# A minibinder on the helix and strand of glutaredoxin 2

The target was glutaredoxin 2 from Actinomycetes, or possibly one domain of it. Its site comprised a helix running from about Q22 to E35, a short loop containing P37, and a strand from E40 to V46, where nonpolar side chains lay among acidic ones.

Target sequence: MKATLGITLIGRQGCHLCEEAQNILAGVIARFAAENPLIEYVIDDVDVDSDLELRDKYSDEVPVLLINGQQVAFLKFDADRIYSRLGDFAKN

Starting binder: GAAPAAGAFSFANPEVFLRHADVIASLLRSGEIEESQLEPIARQYMRAFVRRMGATAEAERVFEEFLRRLGPPSPETEAELEAILEEFRAERAR

Here is the predicted structure of the unmutated complex.
Amino acid sequence: MKATLGITLIGRQGCHLCEEAQNILAGVIARFAAENPLIEYVIDDVDVDSDLELRDKYSDEVPVLLINGQQVAFLKFDADRIYSRLGDFAKN
Amino acid sequence: GAAPAAGAFSFANPEVFLRHADVIASLLRSGEIEESQLEPIARQYMRAFVRRMGATAEAERVFEEFLRRLGPPSPETEAELEAILEEFRAERAR
Repeated sequence: MKATLGITLIGRQGCHLCEEAQNILAGVIARFAAENPLIEYVIDDVDVDSDLELRDKYSDEVPVLLINGQQVAFLKFDADRIYSRLGDFAKN
Repeated sequence: GAAPAAGAFSFANPEVFLRHADVIASLLRSGEIEESQLEPIARQYMRAFVRRMGATAEAERVFEEFLRRLGPPSPETEAELEAILEEFRAERAR
């Protein structure tokens, strides 16, 4: 059975915390992909200010990380915790 | 047409995609990933990028730069990464 990881980073232009989160996420994805070469990845970034619903929901929490539509991290990203959550979602 | 702003973090923005290559190269230099892991990583990134951007001439140029930024450390690894790029080119030619 093929597992698909949808990874979405919600951020804001000019946001230093968002840039730091992008760097942490890039490293986690790279390490996870090295260990899981058969998983299909869909990676997107979203501007929180591009949609009123996103602004209402996430504006005070950016950066926000969603895996398969579910929020797993916000503001401060922890690489090991995110790696573990990728593993949880990949077990389908 | 006018696309909604994807923000600085979209793979439709080549700078975001290329930042992943810079981070991967840094992990290789620090020893956090090994040279033998570059081929499967690059292949997954190629698949993800093509899914987002399609197999266009622009996407090929960006993916080629992505591979260049990885800075493959050995001829064997370089050959593996070149093979991924050739697969992309073949898909474009179809």

The 94-residue minibinder met this surface with its N-terminal loop and first two helices. Every structure and outcome described here came from computation, with no affinity measured. Each candidate was made from, and compared with, the parent sequence, meaning the best design up to that point. All mutations were in the binder.

## The N-terminal loop and the two contact helices

F9R, in the N-terminal loop, was computed to be favorable and entered the parent sequence. The phenylalanine had rested against target L9, G11, C18, Q22 and D45, whereas the arginine only grazed D44 and V46. The binder shifted, its R19 gaining a hydrogen bond to target Q22 and its A48 meeting target Y41. A positive charge may have suited the acidic strand, but no salt bridge formed there, so the benefit may have come from the repositioning.

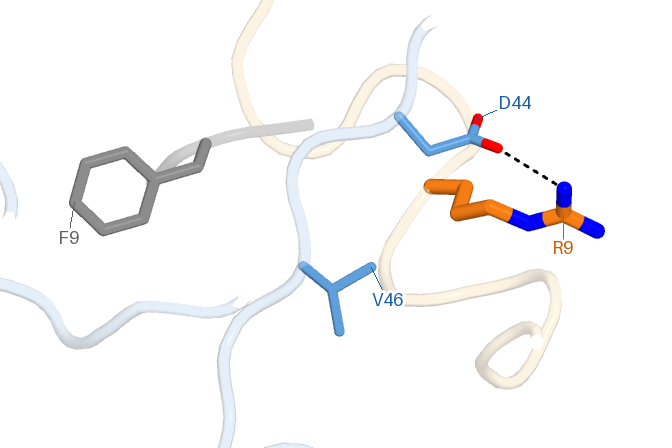
F9R near target D44 and V46, with the old binder laid onto the new pose and the old side chain in gray, the new in orange and target residues in blue. These views use one predicted model apiece and draw its polar contacts as dashes; only those that persist from model to model count as bonds in the text.

H20I ranked far lower. The histidine, in helix 1, had lain against target A26, and with isoleucine the complex could not be modelled with confidence. A side chain branched close to the backbone may have fitted poorly between the two helices.

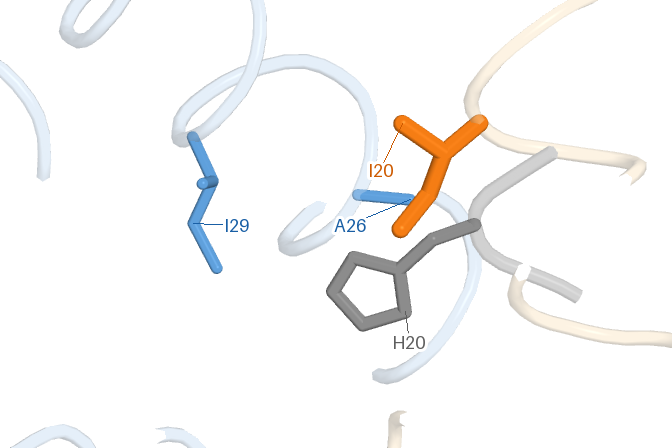
H20I beside target A26 and I29.

Predicted binding went down sharply with Q37F/R51M, both in helix 2. Phenylalanine kept the glutamine's contact with target A34, but methionine replaced a salt bridge to target E40 with packing against V42. Binder A48 also left target Y41. The lost charge pair was a plausible cost, although the two mutations were not separated.

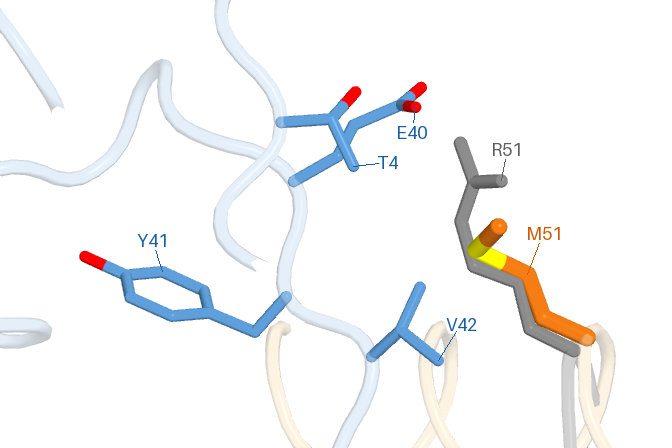
R51M among target T4, E40, Y41 and V42.

P4D/A8L, in the N-terminal loop, was predicted to bind worse. The proline had brushed target L54, and the aspartate found no lasting partner. Leucine reached target V46, where alanine had made only marginal contact with D45 and S50. The added packing did not rescue the pair, perhaps because it came with a negative charge near an acidic surface.

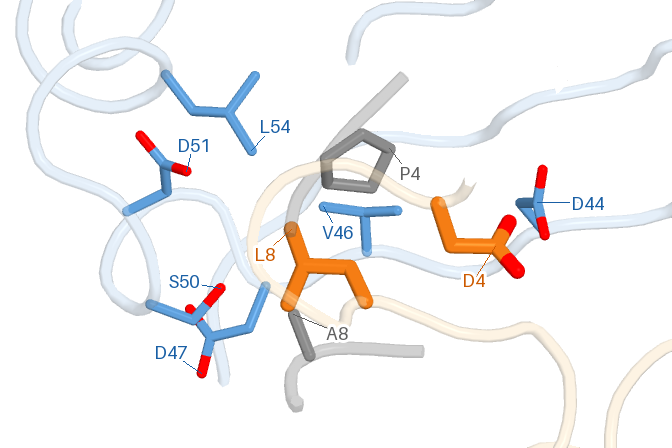
P4D and A8L near target D44, V46, D47, S50, D51 and L54.

V23T, in helix 1, was computed to be strongly unfavorable. Threonine touched target N23 and A26 just as valine had. Elsewhere, binder Y45 gained target I43, but binder I24, Q44 and A48 parted from target A30, P37 and Y41, respectively. Since the two side chains have nearly the same shape, the likely difficulty was a hydroxyl placed where a methyl group had been sheltered.

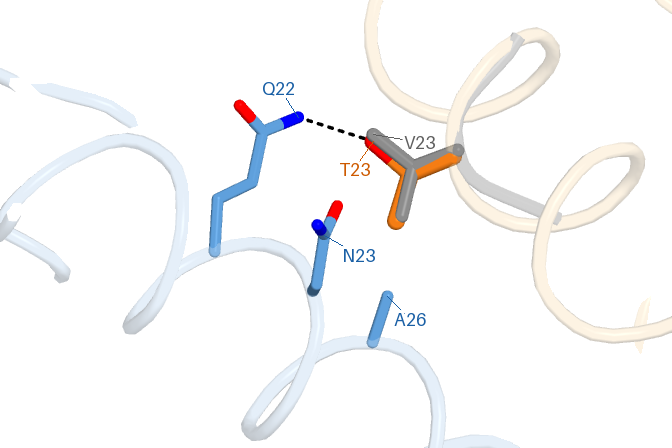
V23T beside target Q22, N23 and A26, with the old binder laid onto the new pose.

The loop candidate A2L/R9P ranked lower. The faint contacts of binder A2 with target Y58, and of binder R9 with target D44 and V46, disappeared. Binder A48 lost target Y41, and binder R47 came close to the similarly charged target K2. Removing the loop's positive charge or stiffening its backbone could have disturbed the fit.

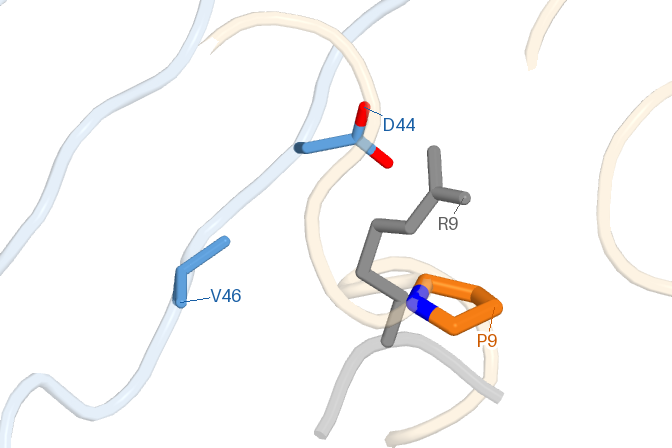
R9P near target D44 and V46.

## Helix 2 and the binder's outer surface

I41L/Y45V was predicted to bind much worse. In the parent sequence, these helix 2 residues had covered target A34 and I29, respectively, and the candidate had no reliable placement. Valine may have been too short to replace the ring, though the reshaped side chain at 41 could also have contributed.

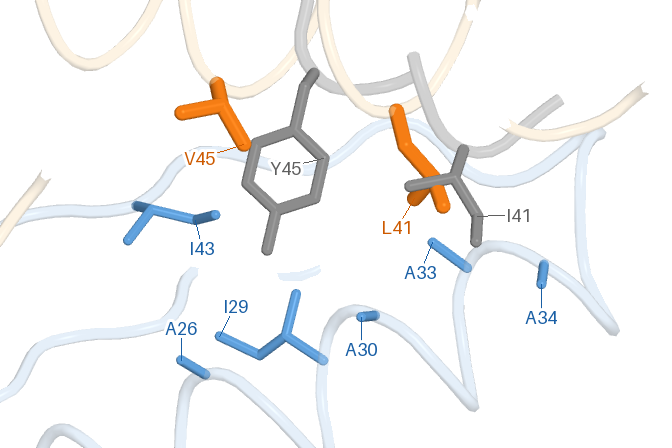
I41L and Y45V facing target A26, I29, A30, A33, A34 and I43.

A79R left the ranking essentially unchanged and was not retained. Neither side chain at this helix 4 position made steady contact with the target, so the new charge had no evident partner.

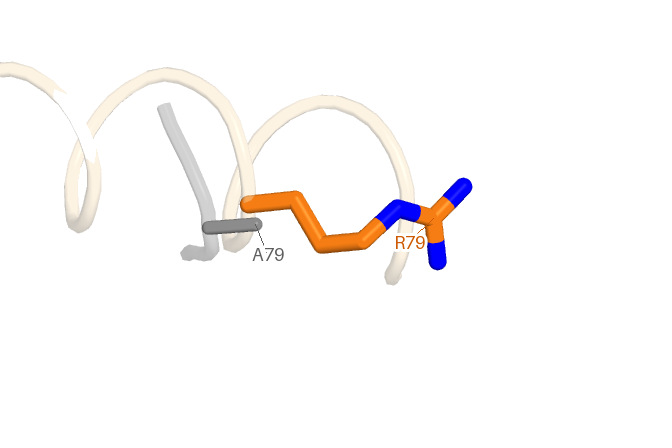
A79R, with no target residue close enough to be drawn.

With Q37I, computed binding fell steeply. The glutamine had lain against target A34 near the end of the target helix, and isoleucine left the binder's position uncertain. This edge of the site may have needed a flexible, polar side chain, which would also fit the result with Q37F/R51M.

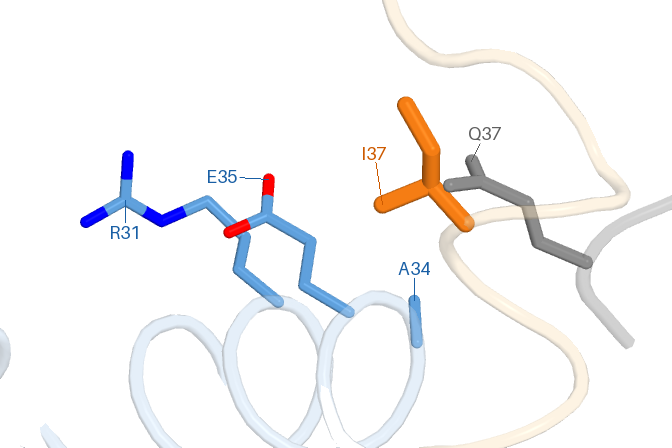
Q37I near target R31, A34 and E35, with the variant laid onto the earlier design's pose.

Y45W was computed to be unfavorable. Tryptophan kept the contact with target I29 and added I43, but binder V23, I24 and Q44 lost their packing on target N23, A30 and A33, respectively. The larger ring appeared to gain local contact at the expense of the surrounding fit.

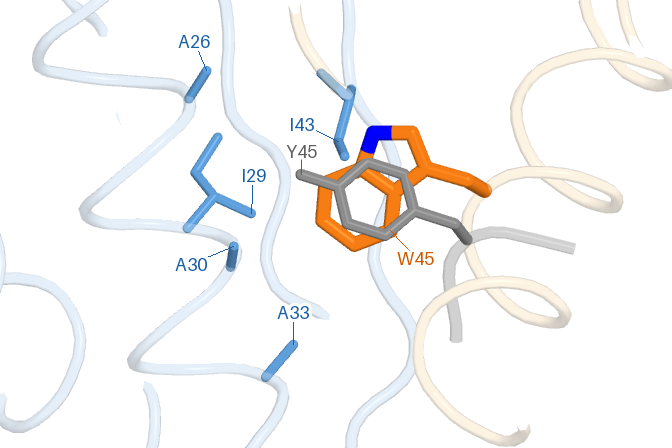
Y45W among target A26, I29, A30, A33 and I43.

I41V/Y45H ranked higher and became the parent sequence. Valine touched both target A33 and A34, where isoleucine had met only A34. Histidine exchanged packing on target I29 for hydrogen bonds with target Y41, including a backbone bond. Binder R19 gained a hydrogen bond to target N23, and binder I33 and P40 reached target A30 and P37, while binder V23 and I24 lost target N23 and A30. The smaller pair may have let helix 2 settle closer, but neither mutation was tested alone.

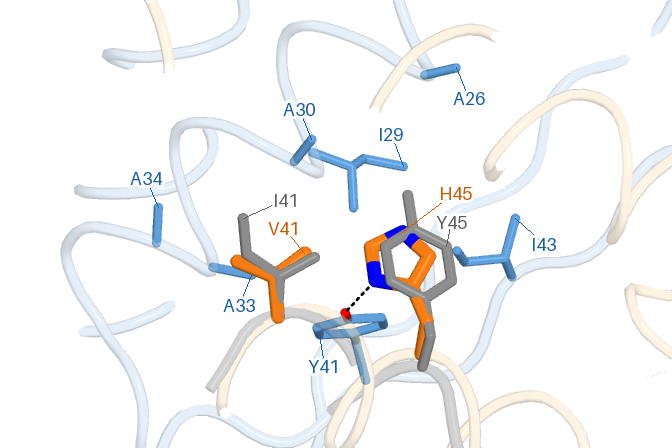
I41V and Y45H facing target A26, I29, A30, A33, A34, Y41 and I43.

## Polar contacts and the flanking loops

R19I/E32M was predicted to bind far worse, and its complex was uncertain. In helix 1, the arginine had formed a salt bridge with target E19 and hydrogen bonds with Q22 and N23, none of which an isoleucine side chain could supply. Binder E32, in the loop between the helices, had only skirted target R31, making the arginine the likelier loss.

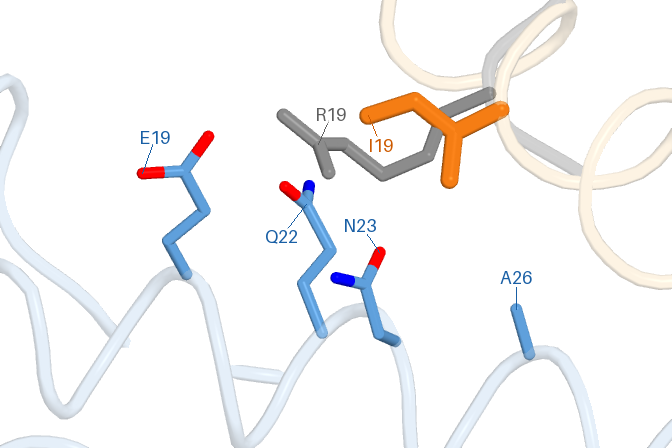
R19I near target E19, Q22, N23 and A26, with the variant laid onto the earlier design's pose.

Q44H/H45V also ranked far lower, with no dependable binding arrangement. Both parent residues had engaged target Y41, the glutamine by packing and the histidine by hydrogen bonding. Valine at 45 had now appeared in two candidates with large predicted losses, though each time alongside another mutation.

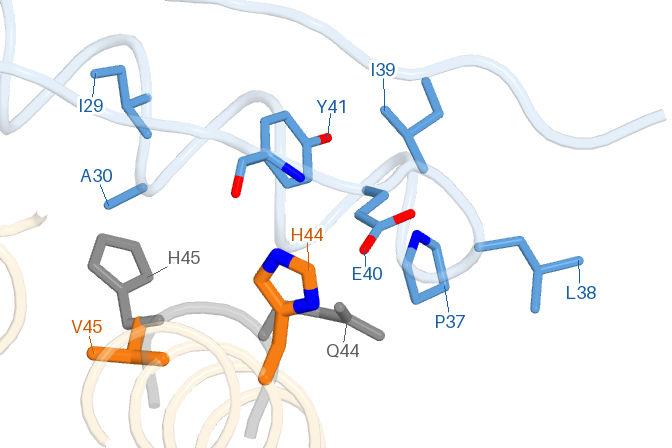
Q44H and H45V near target I29, A30 and the stretch from P37 to Y41.

Computed binding went up with A8S/P73Y, and both mutations were carried forward. In the N-terminal loop, serine lightly touched target D44, D45 and V46, where alanine had grazed only V46. Position 73, in a later loop, had no steady target contact before or after. Binder Q44 gained a hydrogen bond to the backbone of target A33, while binder H45 lost one to target Y41 and binder R52 lost its packing on target V42. These small exchanges did not clearly explain the gain.

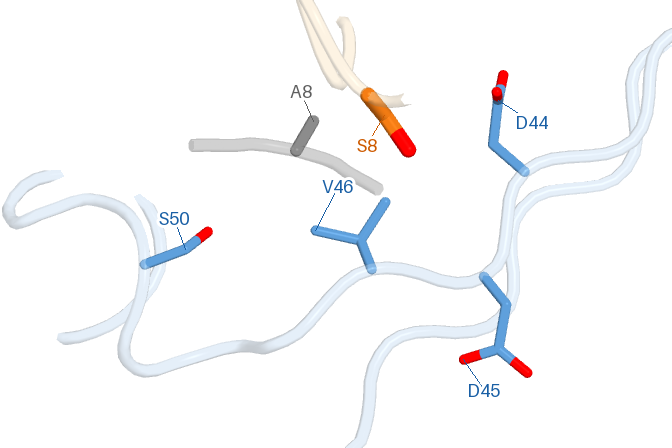
A8S near target D44, D45, V46 and S50.

V23N/R52H was computed to be highly unfavorable and could not be placed confidently. It put a polar amide where valine had covered target A26, echoing V23T. It also replaced the helix 2 arginine that paired with target D44 by a shorter, usually neutral histidine. Either change could have been costly.

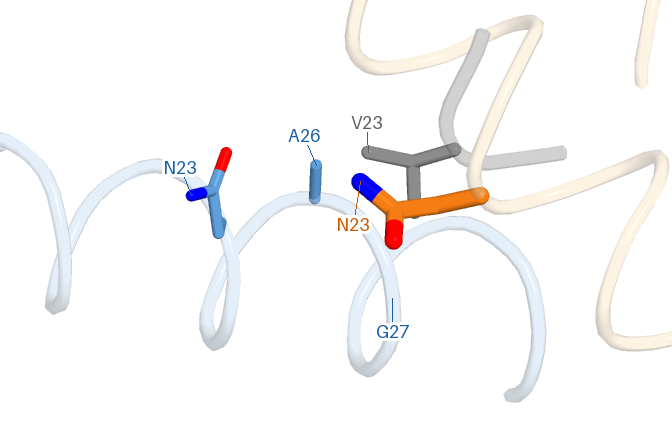
V23N beside target N23, A26 and G27.

R19K/Q44L ranked much lower. Lysine kept the charge but barely reached target Q22 and N23, giving up the arginine's hydrogen bond to Q22. Leucine packed against target I29 and Y41 but lost the glutamine's contacts with A33 and P37, including the backbone hydrogen bond. The binder moved, its V41 gaining target A30 and its R51 pairing with target D44, while binder F11, R47 and A48 lost target I43, E40 and Y41, respectively. Charge and nonpolar packing apparently did not substitute for well-placed hydrogen bonds.

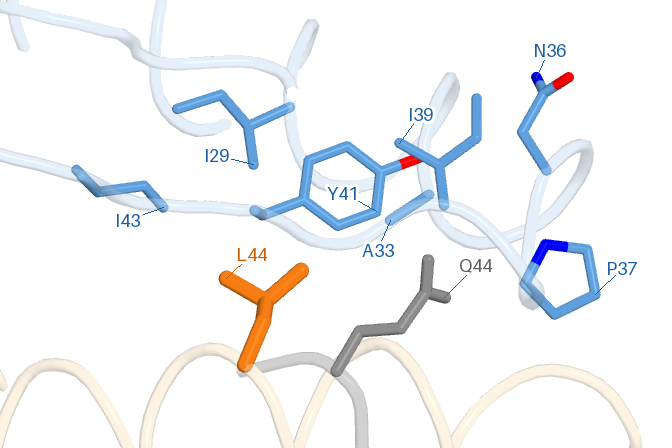
Q44L among target I29, A33, N36, P37, I39, Y41 and I43.

## The rim near target R31

L27I made little difference to predicted binding and was not kept. The helix 1 leucine had rested on target G27, while isoleucine made glancing contacts with G27, A30 and R31. Close packing here seemed dispensable.

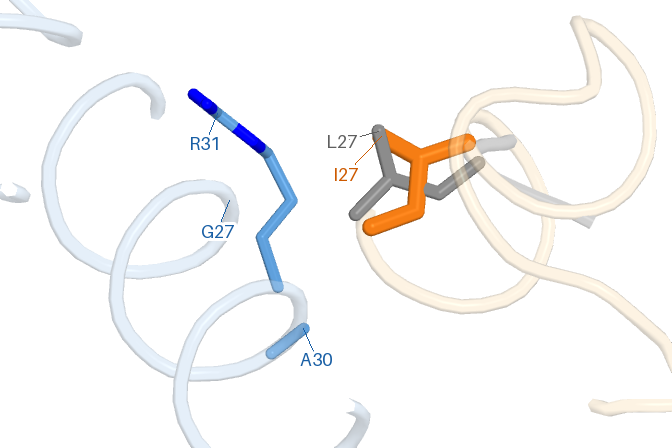
L27I near target G27, A30 and R31.

E32H ranked about level with the parent sequence, which again stayed in place. The glutamate's slight contact with target R31 vanished, suggesting that these opposite charges had contributed little.

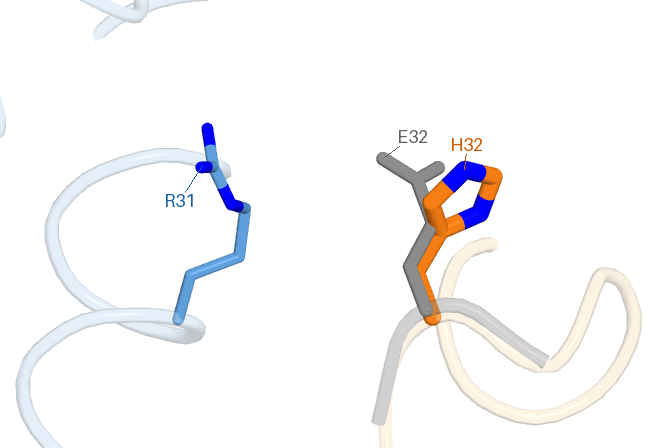
E32H near target R31.

## The interface as a whole

The best design carried A8S/F9R/I41V/Y45H/P73Y. It ranked far above the starting binder, and its interface was predicted with confidence.

Final binder: GAAPAAGSRSFANPEVFLRHADVIASLLRSGEIEESQLEPVARQHMRAFVRRMGATAEAERVFEEFLRRLGPYSPETEAELEAILEEFRAERAR

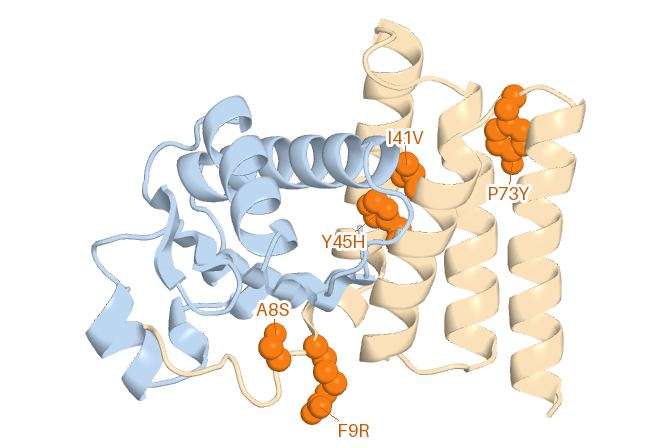
The final complex, with the target in pale blue, the binder in pale orange and side chains that differ from the start as orange spheres.

Along the target helix, the predictions favored close, compact packing: binder H20 and nonpolar V23 over target A26, and binder V41 over target A33 and A34. Polar side chains bordered this patch. Binder R19 hydrogen-bonded to target Q22, binder Q37 to target E35 and the A34 backbone, and binder Q44 to the A33 backbone. At binder position 45, histidine was favored together with V41, although it was not among the main contacts of the final model.

Along the target strand, the models favored long, positive side chains, with binder R47 and R51 pairing with target E40 and binder R52 with target D44. Binder F11 and A48 covered target I43, and binder S10 hydrogen-bonded to the target D45 backbone. In the loop, arginine was preferred to phenylalanine at 9.

The predictions argued against a polar residue at binder position 23, isoleucine at 20 or 37, and tryptophan at 45. Less directly, because the mutations came in pairs, they disfavored valine at 45 and replacing R19, Q44, R51 or R52. The substitutions tried alone at 27, 32 and 79 were tolerated, with no computed advantage.